Mutating a helical minibinder against a sugar phosphatase

The starting design is an 81-residue minibinder that rests two helices against D,D-heptose 1,7-bisphosphate phosphatase from Oscillatoriales, mostly along the target's loops and the beginning of one helix.

Target sequence: MAKLLFLDCDGTIRQPASGKKFIDNPQDQCAIPGADKAIANYHQQGYLCIGVTNQGGVASGYKSLEDTIAEQSHTLKLFPELEIIYFCPDYEGQICWKVTRDGERKIFDADGNFRKPGTGMLLLAASEFEGILAESTMAGDRPEDEAAAMAAGVTFLWADVWRKSTSV

Starting design: QTELEALLREYMELSRLYEELMFAAARVKESLSSSSADSAALAKELAELEKEAKEVQKLYKKAKREYYEEVKATRRARRSQ

Structure prediction before any mutation:
């Protein structure tokens, strides 16, 4: 049984390194100040640290699926304590990609509810890691992050508050 | 549909539209800096996209505030029970 730390990515742990409004290639990212320390602190306390991100830019054609997968792989290099990133590339919430340092895998579920504020990515991670959602925490900077956490029974912290936290 | 769900959906739709306009503006800006052909037309298109993005930004910020006010009201009602 595990405590999970769910993390939104854009605006919570990473930002464009170029200063552009959006990440437009996988290497154009850097850690938001304080995110690396906060992840490390949660990891030291036994949390399994998990990225959960909506990637609607794939559906809109803003970026390719291949680049989006590579973007998450690069984020995993930026944060050694981050175990895995789940992302939902579609507006319908039926597709979830799992990205680890060892590769990637697609999951299709018509009832998956993977796109936040849906809980599908949180529930999938809890199932895969035997997570205790009631003892887990989520950090994010958008309303859909808060709504997903609340619906899953997960404690929610706004990203700016979370980046300053040192313990639970 | 609850009021919270409707407000969240409106915010997410407006936020999506804002991001799409900003993406379109970024593409026009890139074309403008890499080519002088049709630069007056591209500059006009960029100005129109930026104006529309600014208007949508006002709408999604308003929707965000309305959502948060409804969340606070819901939480306050629960605590008073």
């Amino acid at each position: 049984m595990a405590k999970l730390l769910f993390l939104d990515c854009d605006g919570t742990i990473r930002q464009p390194a170029s200063g552009k409004k959006f990440i437009d290639n996988p290497q154009d990212q850097c850690a938001i100040p304080g995110a690396d320390k906060a992840i490390a602190n949660y990891h030291q306390q036994g949390y399994l640290c998990i990225g959960v991100t909506n990637q609607g830019g794939v559906a809109s054609g803003y970026k390719s699926l291949e680049d989006t997968i590579a973007e998450q792989s690069h984020t995993l290099k930026l944060f050694p304590e981050l175990e895995i990133i789940y992302f939902c590339p579609d507006y319908e919430g039926q597709i979830c990609w799992k990205v680890t340092r060892d590769g990637e895998r697609k999951i299709f579920d018509a009832d998956g509810n993977f796109r936040k504020p849906g809980t599908g990515m949180l529930l999938l991670a809890a199932s895969e890691f035997e997570g205790i959602l009631a003892e887990s925490t989520m950090a994010g900077d958008r309303p859909e992050d808060e709504a997903a956490a609340m619906a899953a029974g997960v404690t929610f912290l706004w990203a700016d508050v979370w980046r300053k936290s040192t313990s639970v | 549909q609850t009021e919270l769900e409707a407000l969240l959906r409106e915010y997410m739709e407006l936020s999506r539209l804002y991001e799409e306009l900003m993406f379109a503006a970024a593409r026009v800006k890139e074309s403008l800096s890499s080519s002088s052909a049709d630069s007056a037309a591209l500059a006009k298109e960029l100005a129109e996209l930026e104006k529309e993005a600014k208007e949508v930004q006002k709408l999604y910020k308003k929707a965000k505030r309305e959502y948060y006010e409804e969340v606070k009201a819901t939480r306050r009602a629960r605590r008073s029970q």

The binder's L8, Y11, K64, Y67 and Y68 gather around target P143, while binder M12 lies against target P117 and E144. Farther along helix 1, S15 and E19 engage target R142, and R16, M22 and F23 meet the target's aromatic Y91, F22 and Y62, respectively. On helix 2, R75 forms a salt bridge with target E146.

Structures and outcomes here are computed rather than measured, with each effect resting on how a structure prediction model rates the interface. Every design is made from the incumbent, the best so far, and compared with it.

The first design, M12->E + R75->E, ranks far worse. Methionine 12 covers target P117 and E144, and arginine 75 pairs with target E146. Both replacements put a negative charge beside a target glutamate, so repulsion is a plausible cause, although the model cannot place the mutant reliably enough to check.

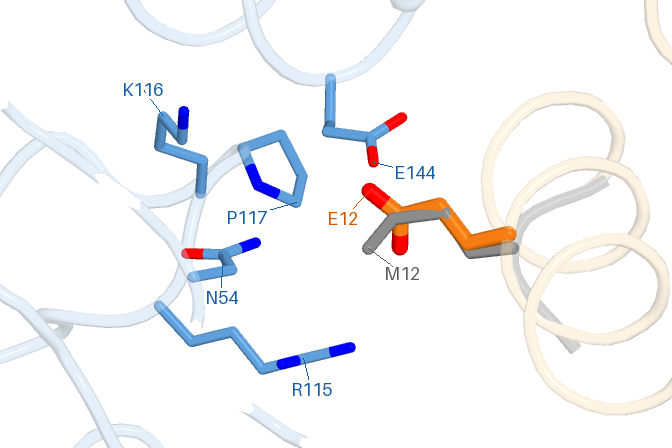
M12->E, laid onto the earlier pose near target P117 and E144, with the old side chain gray, the new one orange and target residues blue. Here and below, any dashes link polar atoms that lie close in one sampled model; the text goes by what most predictions agree on, which may be fewer bonds.

With Y11->F + F23->I, predicted affinity decreases sharply. Both sit on helix 1, where Y11 leans on target P143 and F23 on target Y62. One mutation removes a hydroxyl, and the other trades a flat ring for a shorter, branched side chain. No dependable binding mode emerges, and either loss could matter.

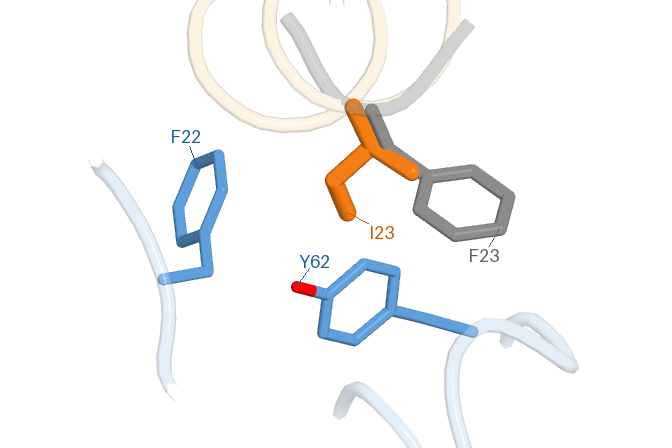
F23->I, laid onto the earlier pose beside target F22 and Y62.

M12->K + E20->S also ranks far below the incumbent. Binder E20 only grazes target S60 and Y91, which makes M12 the likelier culprit. Lysine could in principle pair with target E144, but target R115 and K116 are nearby, and the complex is left unresolved. Alongside the glutamate result, this suggests that position 12 dislikes either charge.

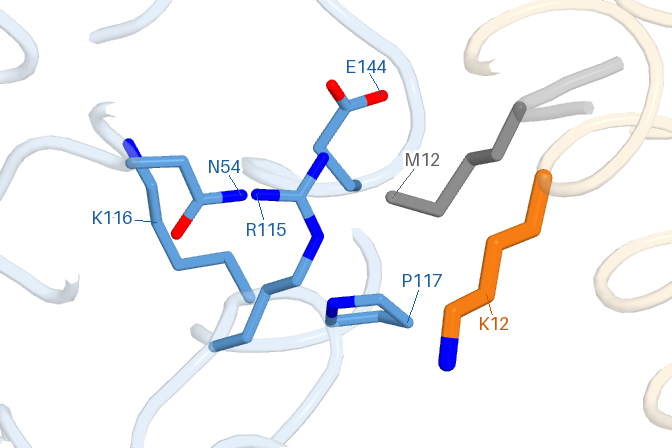
M12->K among target R115, K116, P117 and E144.

L8->F + E20->R brings a large drop in predicted affinity. Binder L8 nestles against target P117 and P143, where a rigid ring may fit less well, and arginine reverses the charge at peripheral position 20. The predicted placement is too uncertain to separate the two effects.

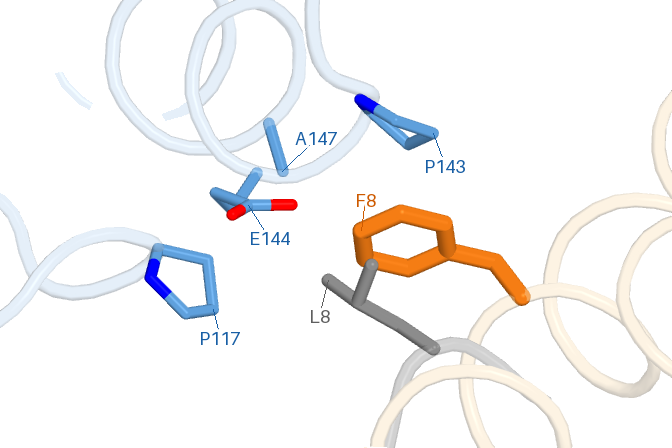
L8->F next to target P117, P143, E144 and A147.

The design with Y18->L + R75->Y ranks much worse. Y18, on helix 1, merely brushes target K21, so it has little contact to lose. Tyrosine at 75 cannot make arginine's salt bridge to target E146, which seems the greater cost, though there is no trustworthy pose to confirm it.

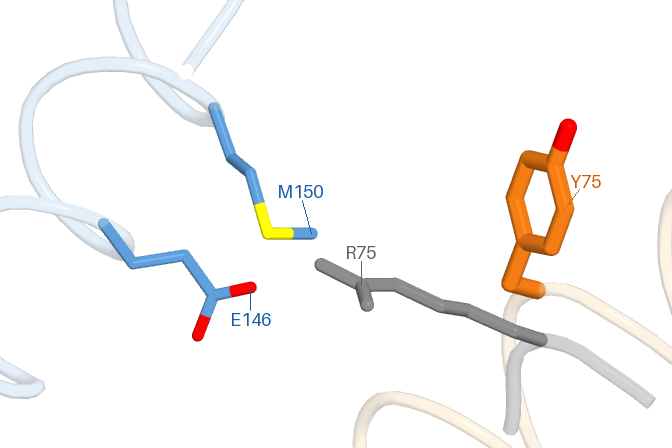
R75->Y beside target E146 and M150.

For Y67->M + R75->F, predicted affinity decreases. These helix 2 mutations replace the ring resting on target P143 with a flexible chain and leave target E146 without its positive partner. The model again finds no firm placement, and the lost charge pair may be part of the reason.

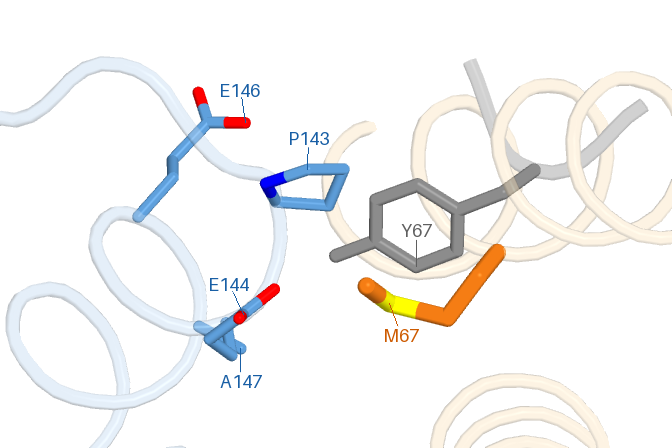
Y67->M near target P143, E144, E146 and A147.

L8->F + Y11->H ranks far worse. Binder positions 8 and 11 lie one helical turn apart and both touch target P143. Enlarging one while making the other smaller and more polar plausibly spoils their shared fit, but the mutant's contacts cannot be read with confidence.

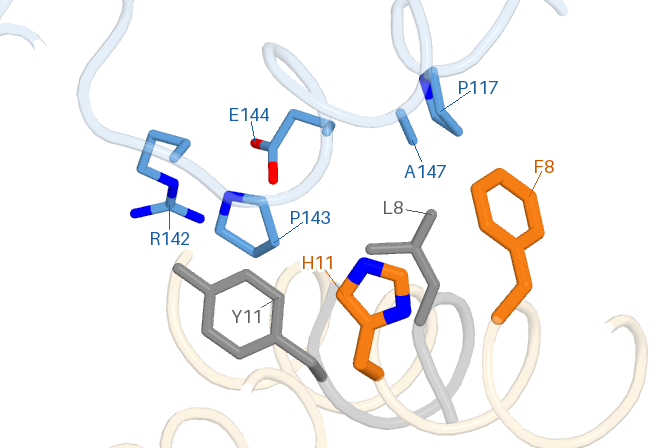
L8->F and Y11->H around target P117, R142, P143 and E144.

Predicted affinity falls steeply with R16->T + E19->G. Threonine lacks the reach of the arginine that lies along target Y91. Glycine gives up both the salt bridge to target R142 and the contact with target F22, and it tends to loosen a helix. Any of these could explain why no clear pose remains.

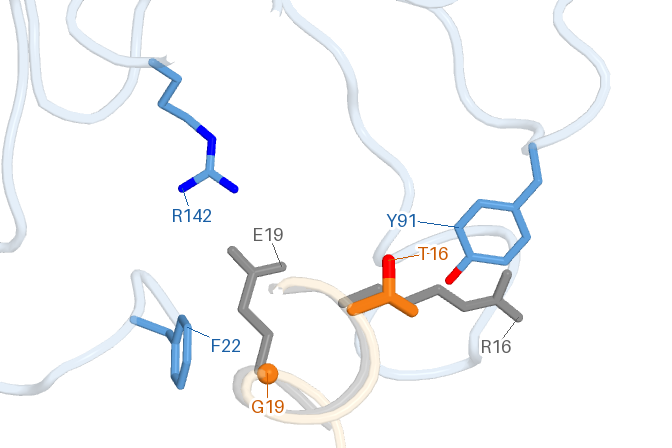
R16->T and E19->G, laid onto the earlier pose with target F22, Y91 and R142.

V71->S + R75->K ranks far better. Valine 71, on helix 2, has no lasting contact, whereas serine donates a hydrogen bond to target E146. Lysine 75 preserves the salt bridge to that same glutamate. Binder Y67 now hydrogen bonds to it too, and binder L8 reaches target A147. Surrounding a carboxylate with donors and a positive charge is a likely source of the gain, though neither mutation is tested alone. This design becomes the incumbent.

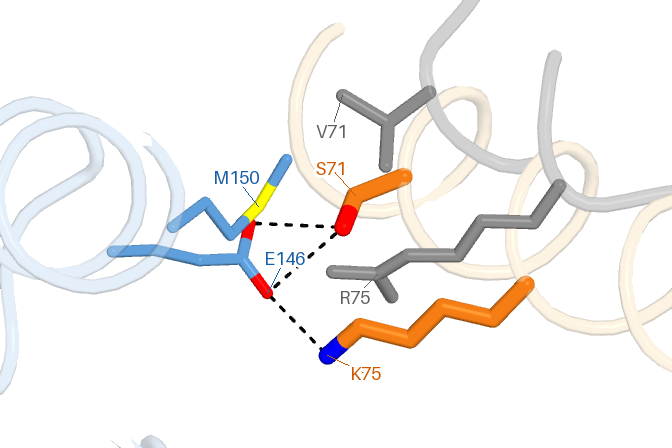
V71->S and R75->K beside target E146 and M150.

Next, L8->M + E19->F ranks far worse. In the incumbent, L8 fits among target P117, P143 and A147, while E19 holds no consistent contact. Methionine is more flexible than leucine, and phenylalanine puts a bulky nonpolar group where an acid once met target R142. Without a credible pose, the cause stays open.

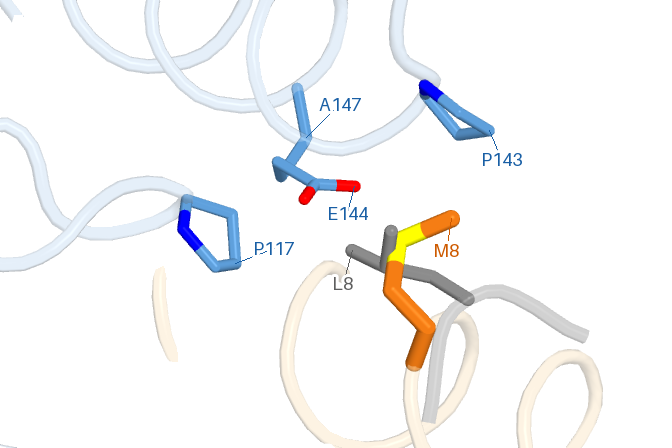
L8->M among target P117, P143, E144 and A147.

With M22->E + A26->E, predicted affinity increases. Neither helix 1 position engages the target consistently in the incumbent. The binder's new E22 forms a salt bridge with target K21 and lies against target F22, while E26 reaches target Y62. Glutamate probably suits this edge because its charged tip can meet a lysine while its carbon stem touches aromatic rings. Both mutations join S71 and K75 in the new incumbent.

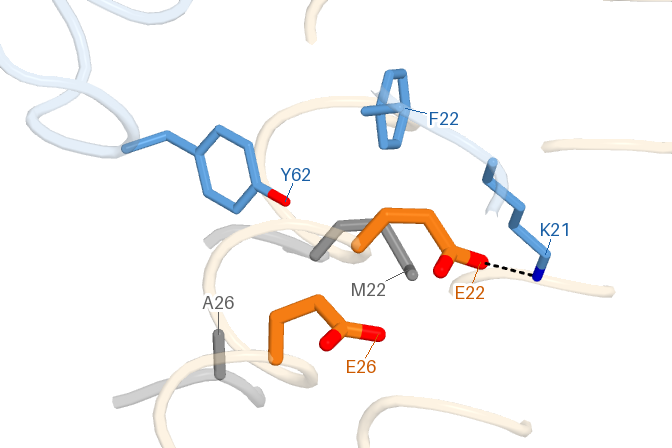
M22->E and A26->E facing target K21, F22 and Y62.

L8->F + S71->L lowers predicted affinity greatly. Phenylalanine 8 touches target P117 and A147 but misses P143, and leucine 71 cannot replace serine's hydrogen bond to target E146. The binder shifts, losing the salt bridge from E19 to target R142 and the hold of K64 on target P143 and the D141 backbone. New contacts, including a hydrogen bond from binder E20 to target Y91, apparently do not compensate.

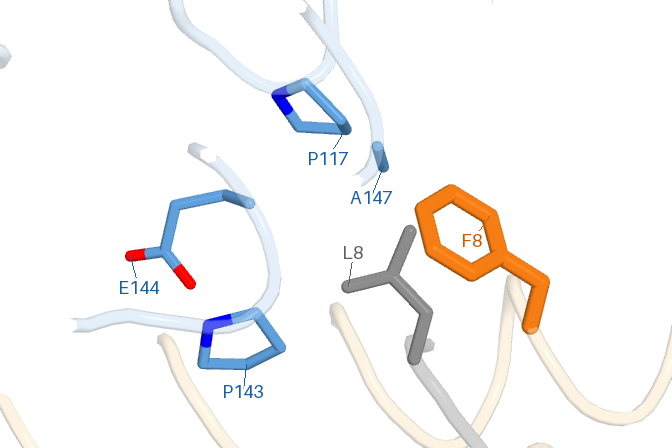
L8->F with target P117, P143, E144 and A147.

E19->I + F23->G ranks far beneath the incumbent. Binder E19 now pairs with target R142 again and touches target F22, while binder F23 spreads across target F22, G57, S60 and Y62. Isoleucine removes the charge and glycine the whole ring, which probably strips this stretch of helix 1 of its grip. The model settles on no convincing complex.

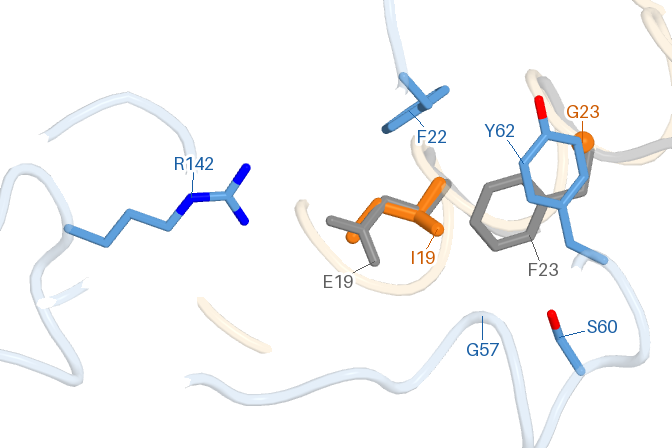
E19->I and F23->G, laid onto the earlier pose near target F22, G57, S60, Y62 and R142.

A large decrease in predicted affinity follows L8->Q + R16->M. Polar glutamine leaves the target prolines that leucine covered and touches A147 instead, while methionine 16 trades target Y91 for E144. Binder R27 gains a hydrogen bond to the backbone of target S60, but binder K64 lets go of target D141 and P143. Weaker packing around the prolines is a reasonable explanation.

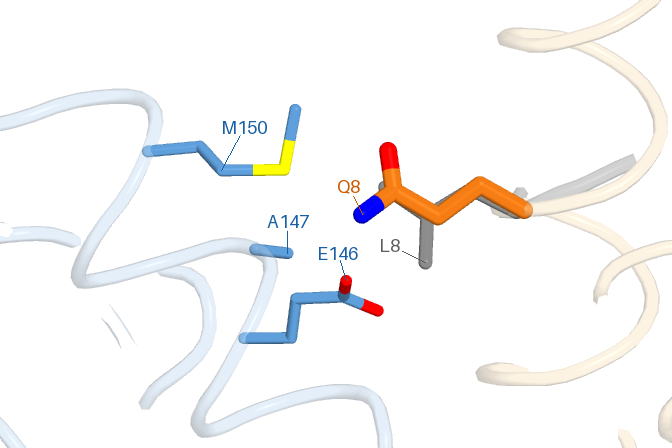
L8->Q, with the old binder laid onto the new pose, near target E146, A147 and M150.

M12->I + Y67->L ranks worse. Isoleucine keeps methionine's contacts with target P117 and E144. Leucine 67 retains only target P143, giving up tyrosine's contact with W158 and its packing and hydrogen bond with E146. Binder Y11 gains a hydrogen bond to target E144, but binder L8 slips off P143 and E19 loses target R142. The contacts point more to the missing tyrosine than to the isoleucine.

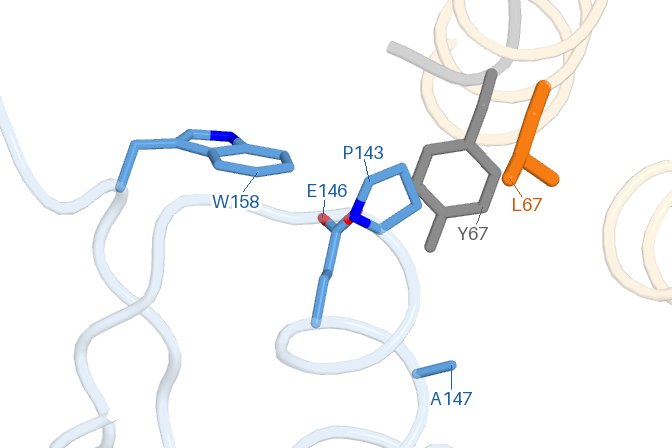
Y67->L beside target P143, E146, A147 and W158.

For L8->F + K64->D, the ranking is far worse. Here phenylalanine keeps both target prolines and adds E144 and A147, so more contact need not mean a better design. Short, acidic aspartate 64 hardly reaches target P143 and cannot donate lysine's hydrogen bond to the target D141 backbone. Binder Y67 also loses target E146, binder E19 loses target R142, and binder E30 sits close to the like charge of target D24. The damage appears to spread well beyond the mutated sites.

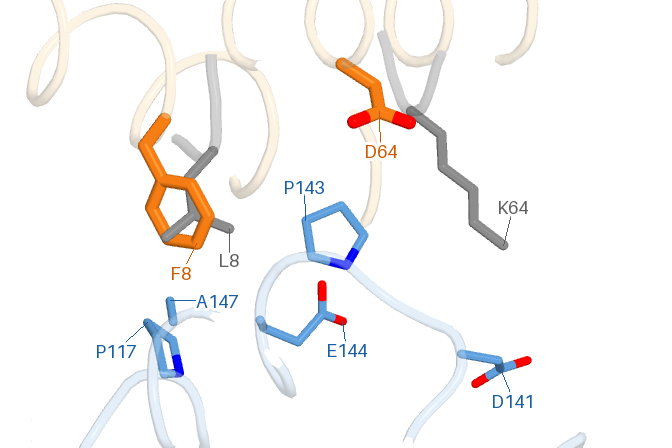
L8->F and K64->D around target P117, D141, P143, E144 and A147.

E20->P + T74->V increases predicted affinity. Position 20 only skims target Y91 before and after, and position 74, on helix 2, stays out of regular contact, so direct interactions do not explain the gain. Proline usually strains a helix and might subtly reshape this one. Elsewhere, binder L4 meets target M150 and binder Y11 gains packing and a hydrogen bond with target E144, while binder E19 leaves target F22 and K64 loses its backbone hydrogen bond. The pair is carried forward in the new incumbent.

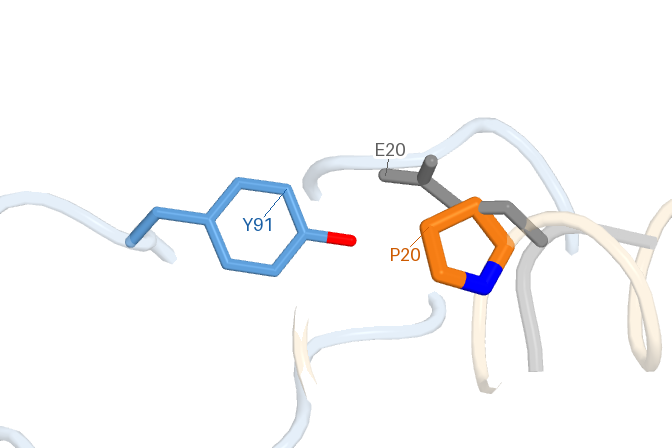
E20->P next to target Y91.

S15->A + Y18->L leaves predicted affinity essentially unchanged. By now binder S15 has only a faint contact with target R142, which alanine drops, and neither residue at 18 engages the target. Binder F23 and E26 pick up target S60 and Y62, respectively, while binder Y68 loses target D141 and P143. The tolerance of Y18->L here hints that R75->Y drove its earlier poor showing. The incumbent stays.

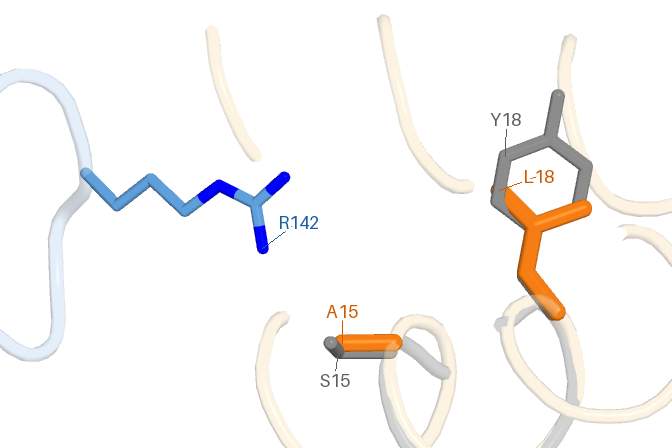
S15->A and Y18->L with target R142.

The best design overall therefore carries E20->P + M22->E + A26->E + V71->S + T74->V + R75->K. It ranks far better than the start, and its interface is predicted with confidence.

Final design: QTELEALLREYMELSRLYEPLEFAAERVKESLSSSSADSAALAKELAELEKEAKEVQKLYKKAKREYYEESKAVKRARRSQ

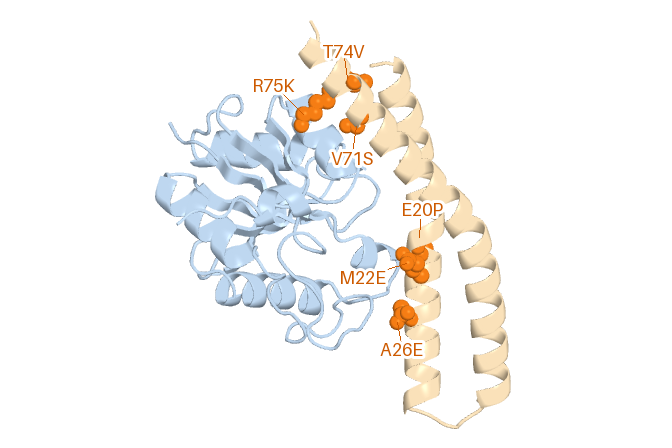
The whole final complex, with the target pale blue, the binder pale orange and side chains that differ from the start as orange spheres.

The predictions favor a binder that covers target P117 and P143 with close-fitting, largely nonpolar side chains: leucine at 8, an uncharged residue such as methionine at 12, and tyrosines at 11, 67 and 68, with lysine at 64 alongside. They also favor hydrogen bond donors for the neighboring acids, with binder Y11 serving target E144 and binder Y67 and S71 serving target E146, backed by a positive residue at 75. Along helix 1, the preferred pattern has R16 against target Y91, F23 against target F22 and Y62, and glutamates at 19, 22 and 26 near target R142 and K21. In the final model, binder R27 and E30 extend this edge through salt bridges to target D24 and K20.

The changes to avoid, as far as these predictions go, are replacing L8, charging position 12, shortening the side chains at 16, 23, 64 or 67, removing the acid at 19, and taking polar partners away from target E146. Binder positions 15 and 18 look more forgiving. Because every mutation comes paired with another, these preferences for single positions remain inferences.